The target is dihydrofolate reductase.

Target sequence: MLSLIAAVTDKGIIGNEGTLIWTIKKDLKHFREKTMGKKMIMGRTTFESFRKPLPGREHIVLTRDESYDVPEGVKLIHGMEEALEYSKLDEEVFVIGGGEIYRKLILHCSTLYITWVHNDFEGDTVFPIEMLDSFELVESIDDTDEESGMKLTFAEYRKKTRKN

Starting minibinder: SLEERLERLASRVIELLRRAKEGDEEALEELERIAEEEAGGDTEMYDIIYLNVSLPPSQYDLAYKVVMSYFREYAARQ

Backbone model:
Amino acid sequence: MLSLIAAVTDKGIIGNEGTLIWTIKKDLKHFREKTMGKKMIMGRTTFESFRKPLPGREHIVLTRDESYDVPEGVKLIHGMEEALEYSKLDEEVFVIGGGEIYRKLILHCSTLYITWVHNDFEGDTVFPIEMLDSFELVESIDDTDEESGMKLTFAEYRKKTRKN
Amino acid sequence: SLEERLERLASRVIELLRRAKEGDEEALEELERIAEEEAGGDTEMYDIIYLNVSLPPSQYDLAYKVVMSYFREYAARQ
Repeated sequence: MLSLIAAVTDKGIIGNEGTLIWTIKKDLKHFREKTMGKKMIMGRTTFESFRKPLPGREHIVLTRDESYDVPEGVKLIHGMEEALEYSKLDEEVFVIGGGEIYRKLILHCSTLYITWVHNDFEGDTVFPIEMLDSFELVESIDDTDEESGMKLTFAEYRKKTRKN
Repeated sequence: SLEERLERLASRVIELLRRAKEGDEEALEELERIAEEEAGGDTEMYDIIYLNVSLPPSQYDLAYKVVMSYFREYAARQ
């Protein structure tokens, strides 16, 4: 089953400025807790933003570039058909971005873990907020990250099973 | 004092992150050694290192606070 995890501003910004997300300690802890021991599907740009593969997590890079080279232990896939095979697994597989990957896969996810970052940050990459209409909010926890002073909402969404 | 030592260590980590961003492999190896020796090999510290090599200067103060928080937490457990 696919789950999605993202940190998103109220205006829907996720930015390859990923530094916002990576320097919010409580969001980083949340990301690690959800993804540890799991498979992670990501785009090439997101993968390249990591200095090395993150410990304890399997990296699956989705790109059309068939000549793209990845370190040993990293999986390379090239299309939606391959990516959707992971949705058939009897385990939780995470979609971690970036923006193009979120847009392609969000409607195939059964669960979304969205950290809402309540701040006016600018950025050039947008999360598909309009697609949340297909999901139901099932849990919401407000918090404040002490180091940054940022107010956060950890939200969990579940795919709607039928129209009402 | 312990706090002063941790402050110097966190400042060094920020400088090493900047150098690792520019491809300095020795800086990366030193960061990994610091994570093992000064933060107990905590995966949180490894995540900080590997996720933040593209850290822009505007984020250095926040990254320093995050690194300091991990060092303080580890020191408190000793």

All structures and binding outcomes here are computed predictions, not measurements.

## Candidate 1: D47->W

D47->W is predicted to be strongly affinity-reducing relative to the starting design, which remains the baseline. D47, on binder helix 3, forms a salt bridge with target R57. Tryptophan rests against target L54 but cannot pair with the arginine, and the bridge from binder E25 to target R51 also disappears. Added hydrophobic surface apparently cannot repay the lost charge pairing.

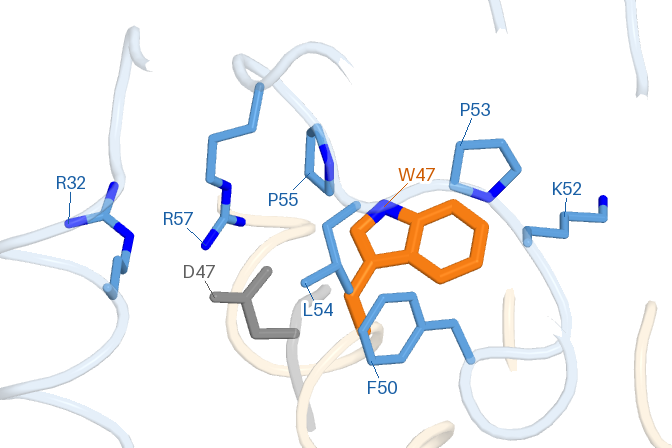
D47->W near target L54 and R57, with the old side chain gray, the new one orange and target residues blue. These views use one predicted model apiece and draw its polar contacts as dashes; the text follows the consensus of the predictions, so the two can differ.

## Candidate 2: T43->Y + N52->D

Here's the takeaway for T43->Y + N52->D: predicted binding holds steady, and the baseline stays. On helix 3, T43 only grazes target R32 and M36, whereas tyrosine lies against M36 and P55. Binder N52 loses its faint contact with target T23 on becoming aspartate. The two effects may be small, or may cancel.

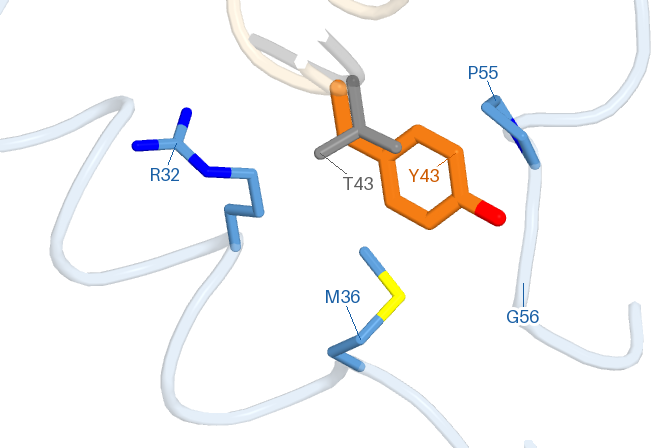
T43->Y beside target R32, M36 and P55.

## Candidate 3: E32->T + S54->D

Swapped into the baseline, E32->T + S54->D impairs modelled binding and is dropped. Threonine removes the salt bridge from helix 2 to target K52, and binder E25 loses its bridge to target R51. Binder loop position 54 makes only marginal contact either way. The lost bridges are a plausible cause, though neither replacement is tested alone.

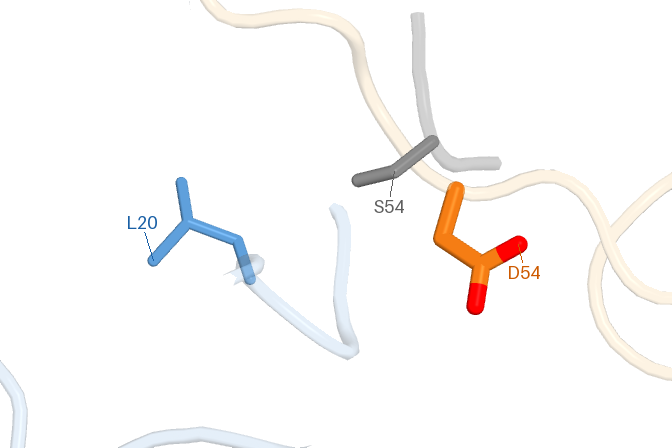
S54->D near target L20, with the old binder laid onto the new pose.

## Candidate 4: Y50->D + K65->N

With Y50->D + K65->N, the predicted association seems to deteriorate sharply, so the baseline stands. Binder Y50, on helix 3, lies against target K52 and P55 and shares a backbone hydrogen bond with R51. K65, on helix 4, touches target E147. The candidate cannot be placed reliably, so its contacts are unknown; losing the aromatic ring is one possible explanation.

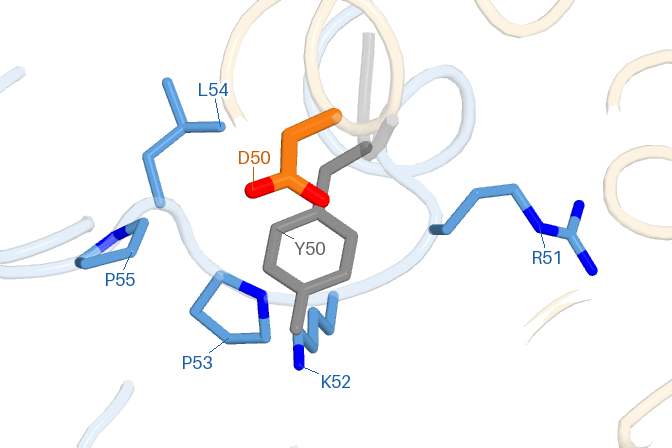
Y50->D with target R51, K52 and P55.

## Candidate 5: Y46->W + L62->H

For the binder carrying Y46->W + L62->H, the computed association is on par with the baseline, and neither replacement is kept. Tryptophan preserves the helix 3 contact with target P55. On helix 4, L62 touches target T23, E147 and S148, while histidine retains only S148. Gains elsewhere, such as binder Y50 meeting target L54, may offset the losses.

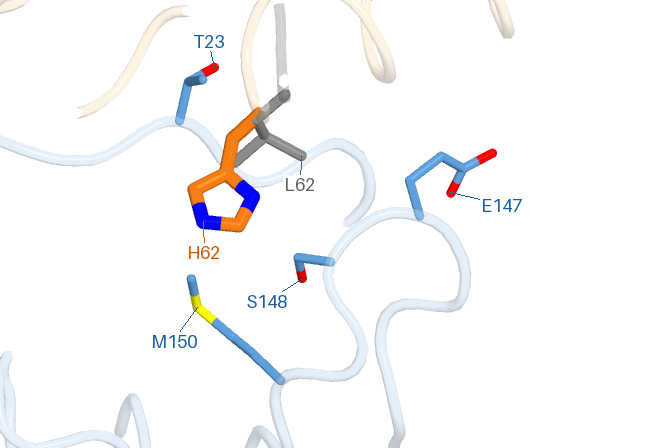
L62->H near target T23, E147 and S148.

## Candidate 6: T43->S + Y46->L + L62->Y

T43->S + Y46->L + L62->Y is predicted to be affinity-enhancing, and all three enter the baseline. Y62 keeps leucine's contacts and adds hydrogen bonds to the backbone of target T23 and K25. The smaller S43 and L46 merely brush target R32 and P55, respectively. The new hydrogen bonds could explain the gain, but no replacement can be credited individually.

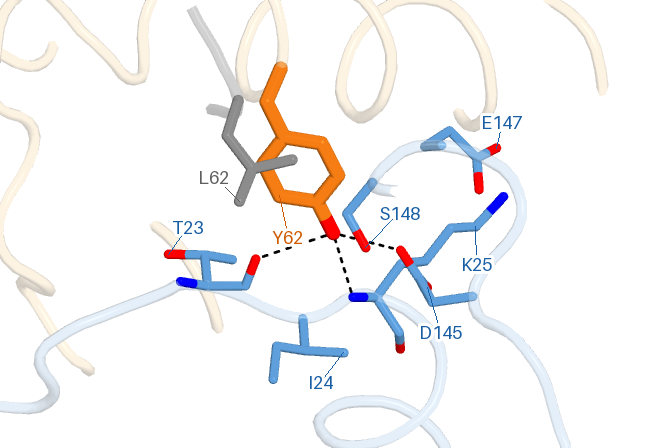
L62->Y among target T23, K25, E147 and S148.

## Candidate 7: L6->F + Y50->W

The takeaway for L6->F + Y50->W is that predicted binding improves, and both carry forward. Position 6, on helix 1, has no lasting target contact before or after. W50 keeps target K52 but trades tyrosine's contacts with R51 and P55 for the hydrophobic F50 and L54. The binder shifts, and its S43 engages target R32 and P55. The broad indole plausibly suits this patch, although F6 may contribute indirectly.

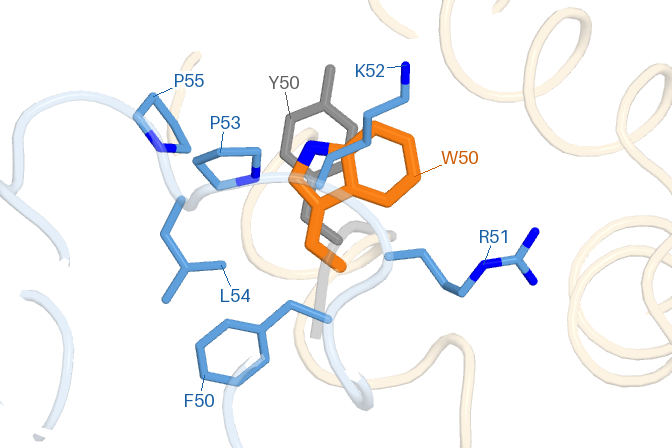
Y50->W with target F50, K52 and L54.

## Candidate 8: L28->Y

Introduced into the baseline, L28->Y severely impairs predicted binding and is discarded. On helix 2, both leucine and tyrosine lean against target R51. The differences lie nearby: binder A20 loses its backbone hydrogen bond to R51, and W50 leaves target F50 and L54 while gaining R51. The larger ring seems to disturb its neighbours' interactions.

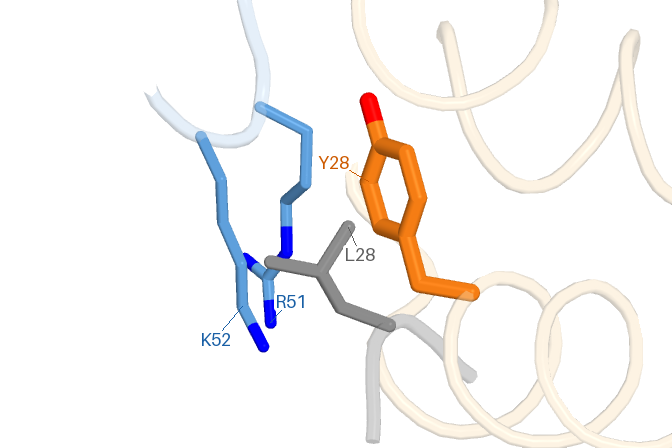
Binder L28->Y beside target R51 and K52.

## Candidate 9: A20->E

With A20->E, the modelled association seems to deteriorate greatly, and alanine stays. On helix 1, glutamate exchanges a backbone hydrogen bond to target R51 for a salt bridge and side-chain contact. The binder shifts, separating its S43 from target R32 and P55 and its W50 from target F50. A new salt bridge can apparently cost more elsewhere than it earns locally.

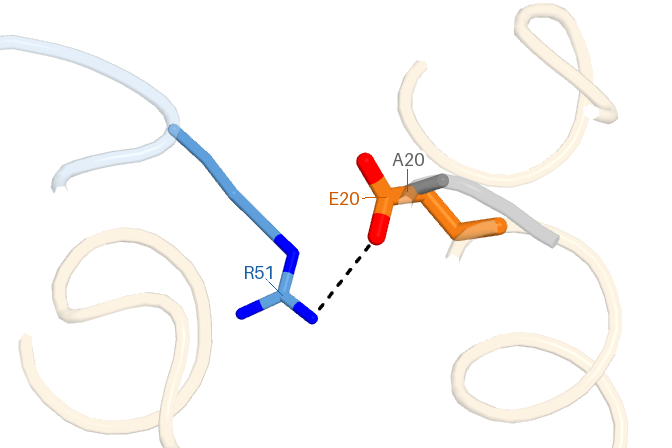
A20->E next to target R51.

## Candidate 10: Y62->Q

For the binder carrying Y62->Q, the predicted association is favored over the baseline, which it replaces. By this stage Y62 lies against target S148 and M150, without its earlier backbone hydrogen bonds. Glutamine keeps only S148, while nearby binder Q59 gains a hydrogen bond to the backbone of target T23. A slimmer side chain may let helix 4 settle more favorably.

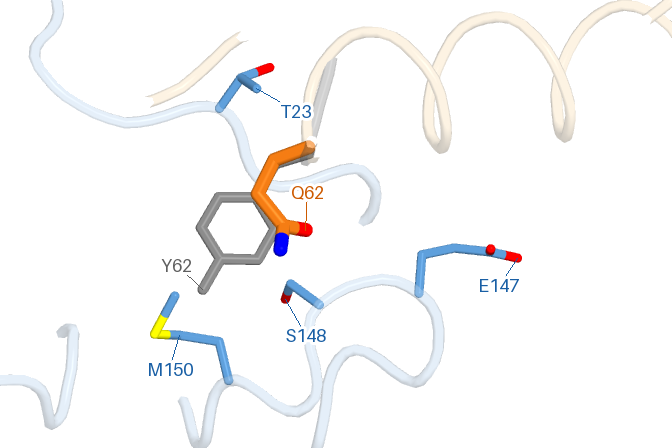
Y62->Q near target T23, S148 and M150.

## Candidate 11: A20->V + D47->N + V66->A

A20->V + D47->N + V66->A is computed to be strongly affinity-reducing and is set aside. In the baseline, A20 hydrogen-bonds to target R51, D47 bridges target R32 and R57, and V66 on helix 4 touches target K25. No dependable arrangement emerges for the candidate. Losing the charge at 47 would fit candidate 1, but the other replacements may also matter.

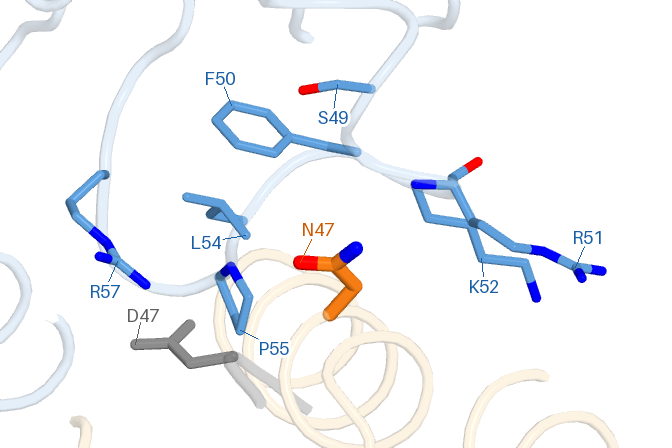
D47->N near target K52, L54 and R57.

## Candidate 12: N52->L

Here's the takeaway for N52->L: predicted binding deteriorates sharply, so asparagine is retained. In this baseline, N52 hydrogen-bonds to target T23. Leucine touches T23 but cannot make that bond, and binder P56 loses contact with target I21. The hydrogen bond probably matters now; in candidate 2, where aspartate is tolerated, it has not yet formed.

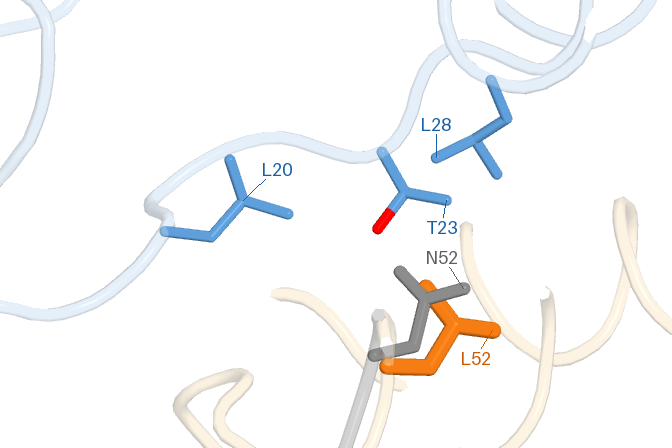
N52->L with target L20, T23 and L28.

## Candidate 13: W50->F

Swapped into the baseline, W50->F does not appreciably alter predicted binding, and tryptophan stays. Phenylalanine reaches the same target residues, F50, K52 and L54, while binder L28 gains contact with K52. Either aromatic side chain appears sufficient to cover this patch.

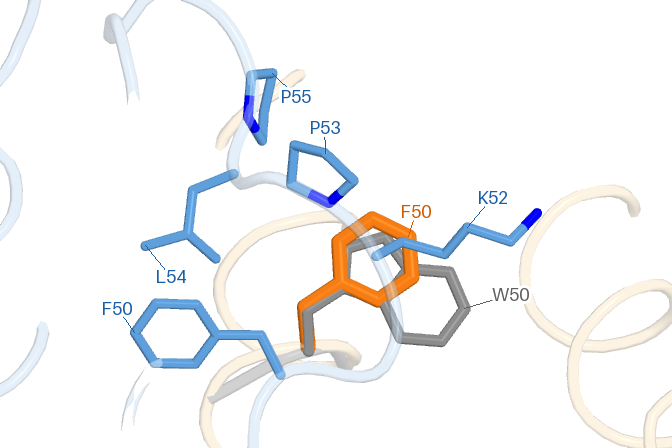
Binder W50->F beside target F50, K52 and L54.

## Candidate 14: L46->F + L51->A

With L46->F + L51->A, the computed association seems to weaken drastically, and both leucines remain. L46 touches target P55, while L51, also on helix 3, sits among target L28, F31, F50 and L54. The candidate's position on the target is uncertain. Alanine would probably leave that hydrophobic pocket underfilled, though F46 could share responsibility.

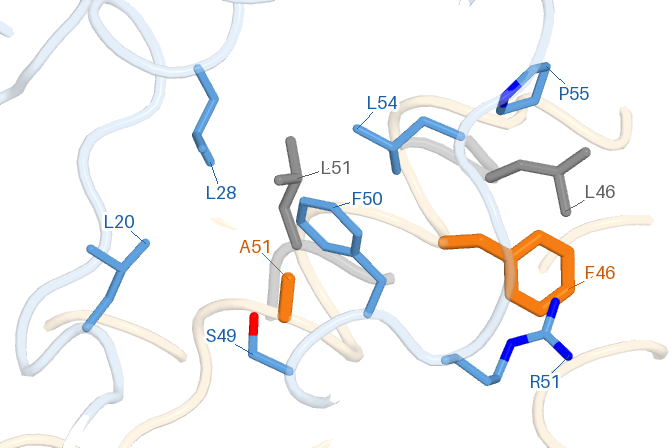
L46->F + L51->A near target L28, F50, L54 and P55.

## Candidate 15: S43->A + L51->M

For the binder carrying S43->A + L51->M, the predicted association is heavily disfavored, leaving the baseline unchanged. Methionine contacts the same pocket residues as leucine. Alanine loses serine's hydrogen bonds to target R32 and its contact with P55. Salt bridges from binder D47 to target R32 and binder E73 to target K29 also vanish. These losses may explain the result, but a poorer methionine fit cannot be excluded.

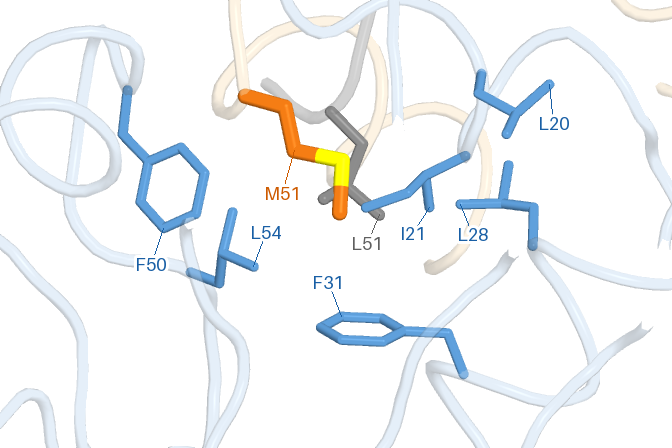
L51->M among target L28, F31, F50 and L54.

## Candidate 16: L51->E

L51->E is predicted to be strongly affinity-reducing and is not adopted. It puts a charge where leucine fills the target's hydrophobic pocket, and no trustworthy complex results. Burying a carboxylate among nonpolar side chains is costly, which is the likely reason.

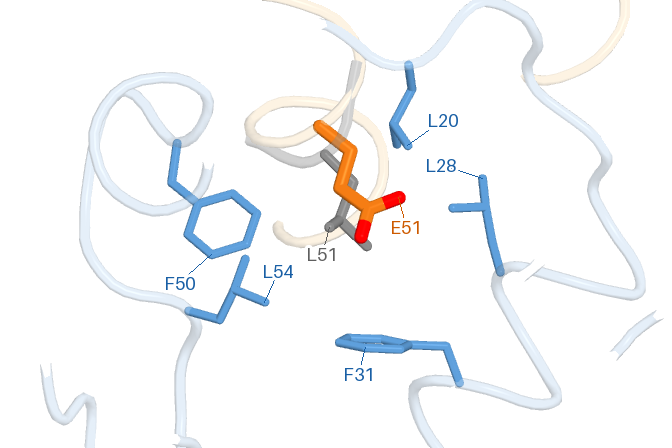
L51->E with target L28, F31, F50 and L54.

## The resulting design

Candidate 10 is the best overall, with far better predicted binding than the start and a confidently modelled interface. Relative to the start, it carries L6->F + T43->S + Y46->L + Y50->W + L62->Q.

Final sequence: SLEERFERLASRVIELLRRAKEGDEEALEELERIAEEEAGGDSEMLDIIWLNVSLPPSQYDQAYKVVMSYFREYAARQ

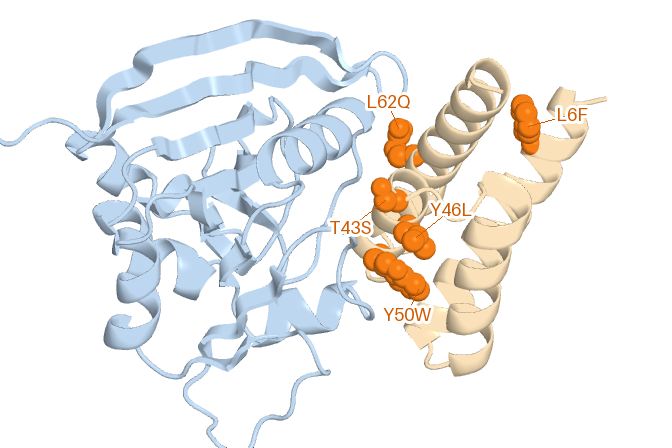
The final complex, with the target pale blue, the binder pale orange and side chains that differ from the start as orange spheres.

## What this target wants

The predictions favor a hydrophobic center on binder helix 3: leucine at 51 among target L28, F31, F50 and L54, with tryptophan or phenylalanine beside it at 50. Around this center they favor matched polar partners: aspartate at 47 for target R32 and R57, asparagine at 52 for target T23, and probably serine at 43 for R32. On the flanks, binder A20 and L28 suit target R51, and glutamine is preferred to tyrosine at 62 in the later pose.

They disfavor an acidic residue at binder position 51, loss of the charge at 47, a nonpolar side chain at 52, and added bulk at 20 or 28, where a replacement can keep touching target R51 yet disrupt contacts at the center.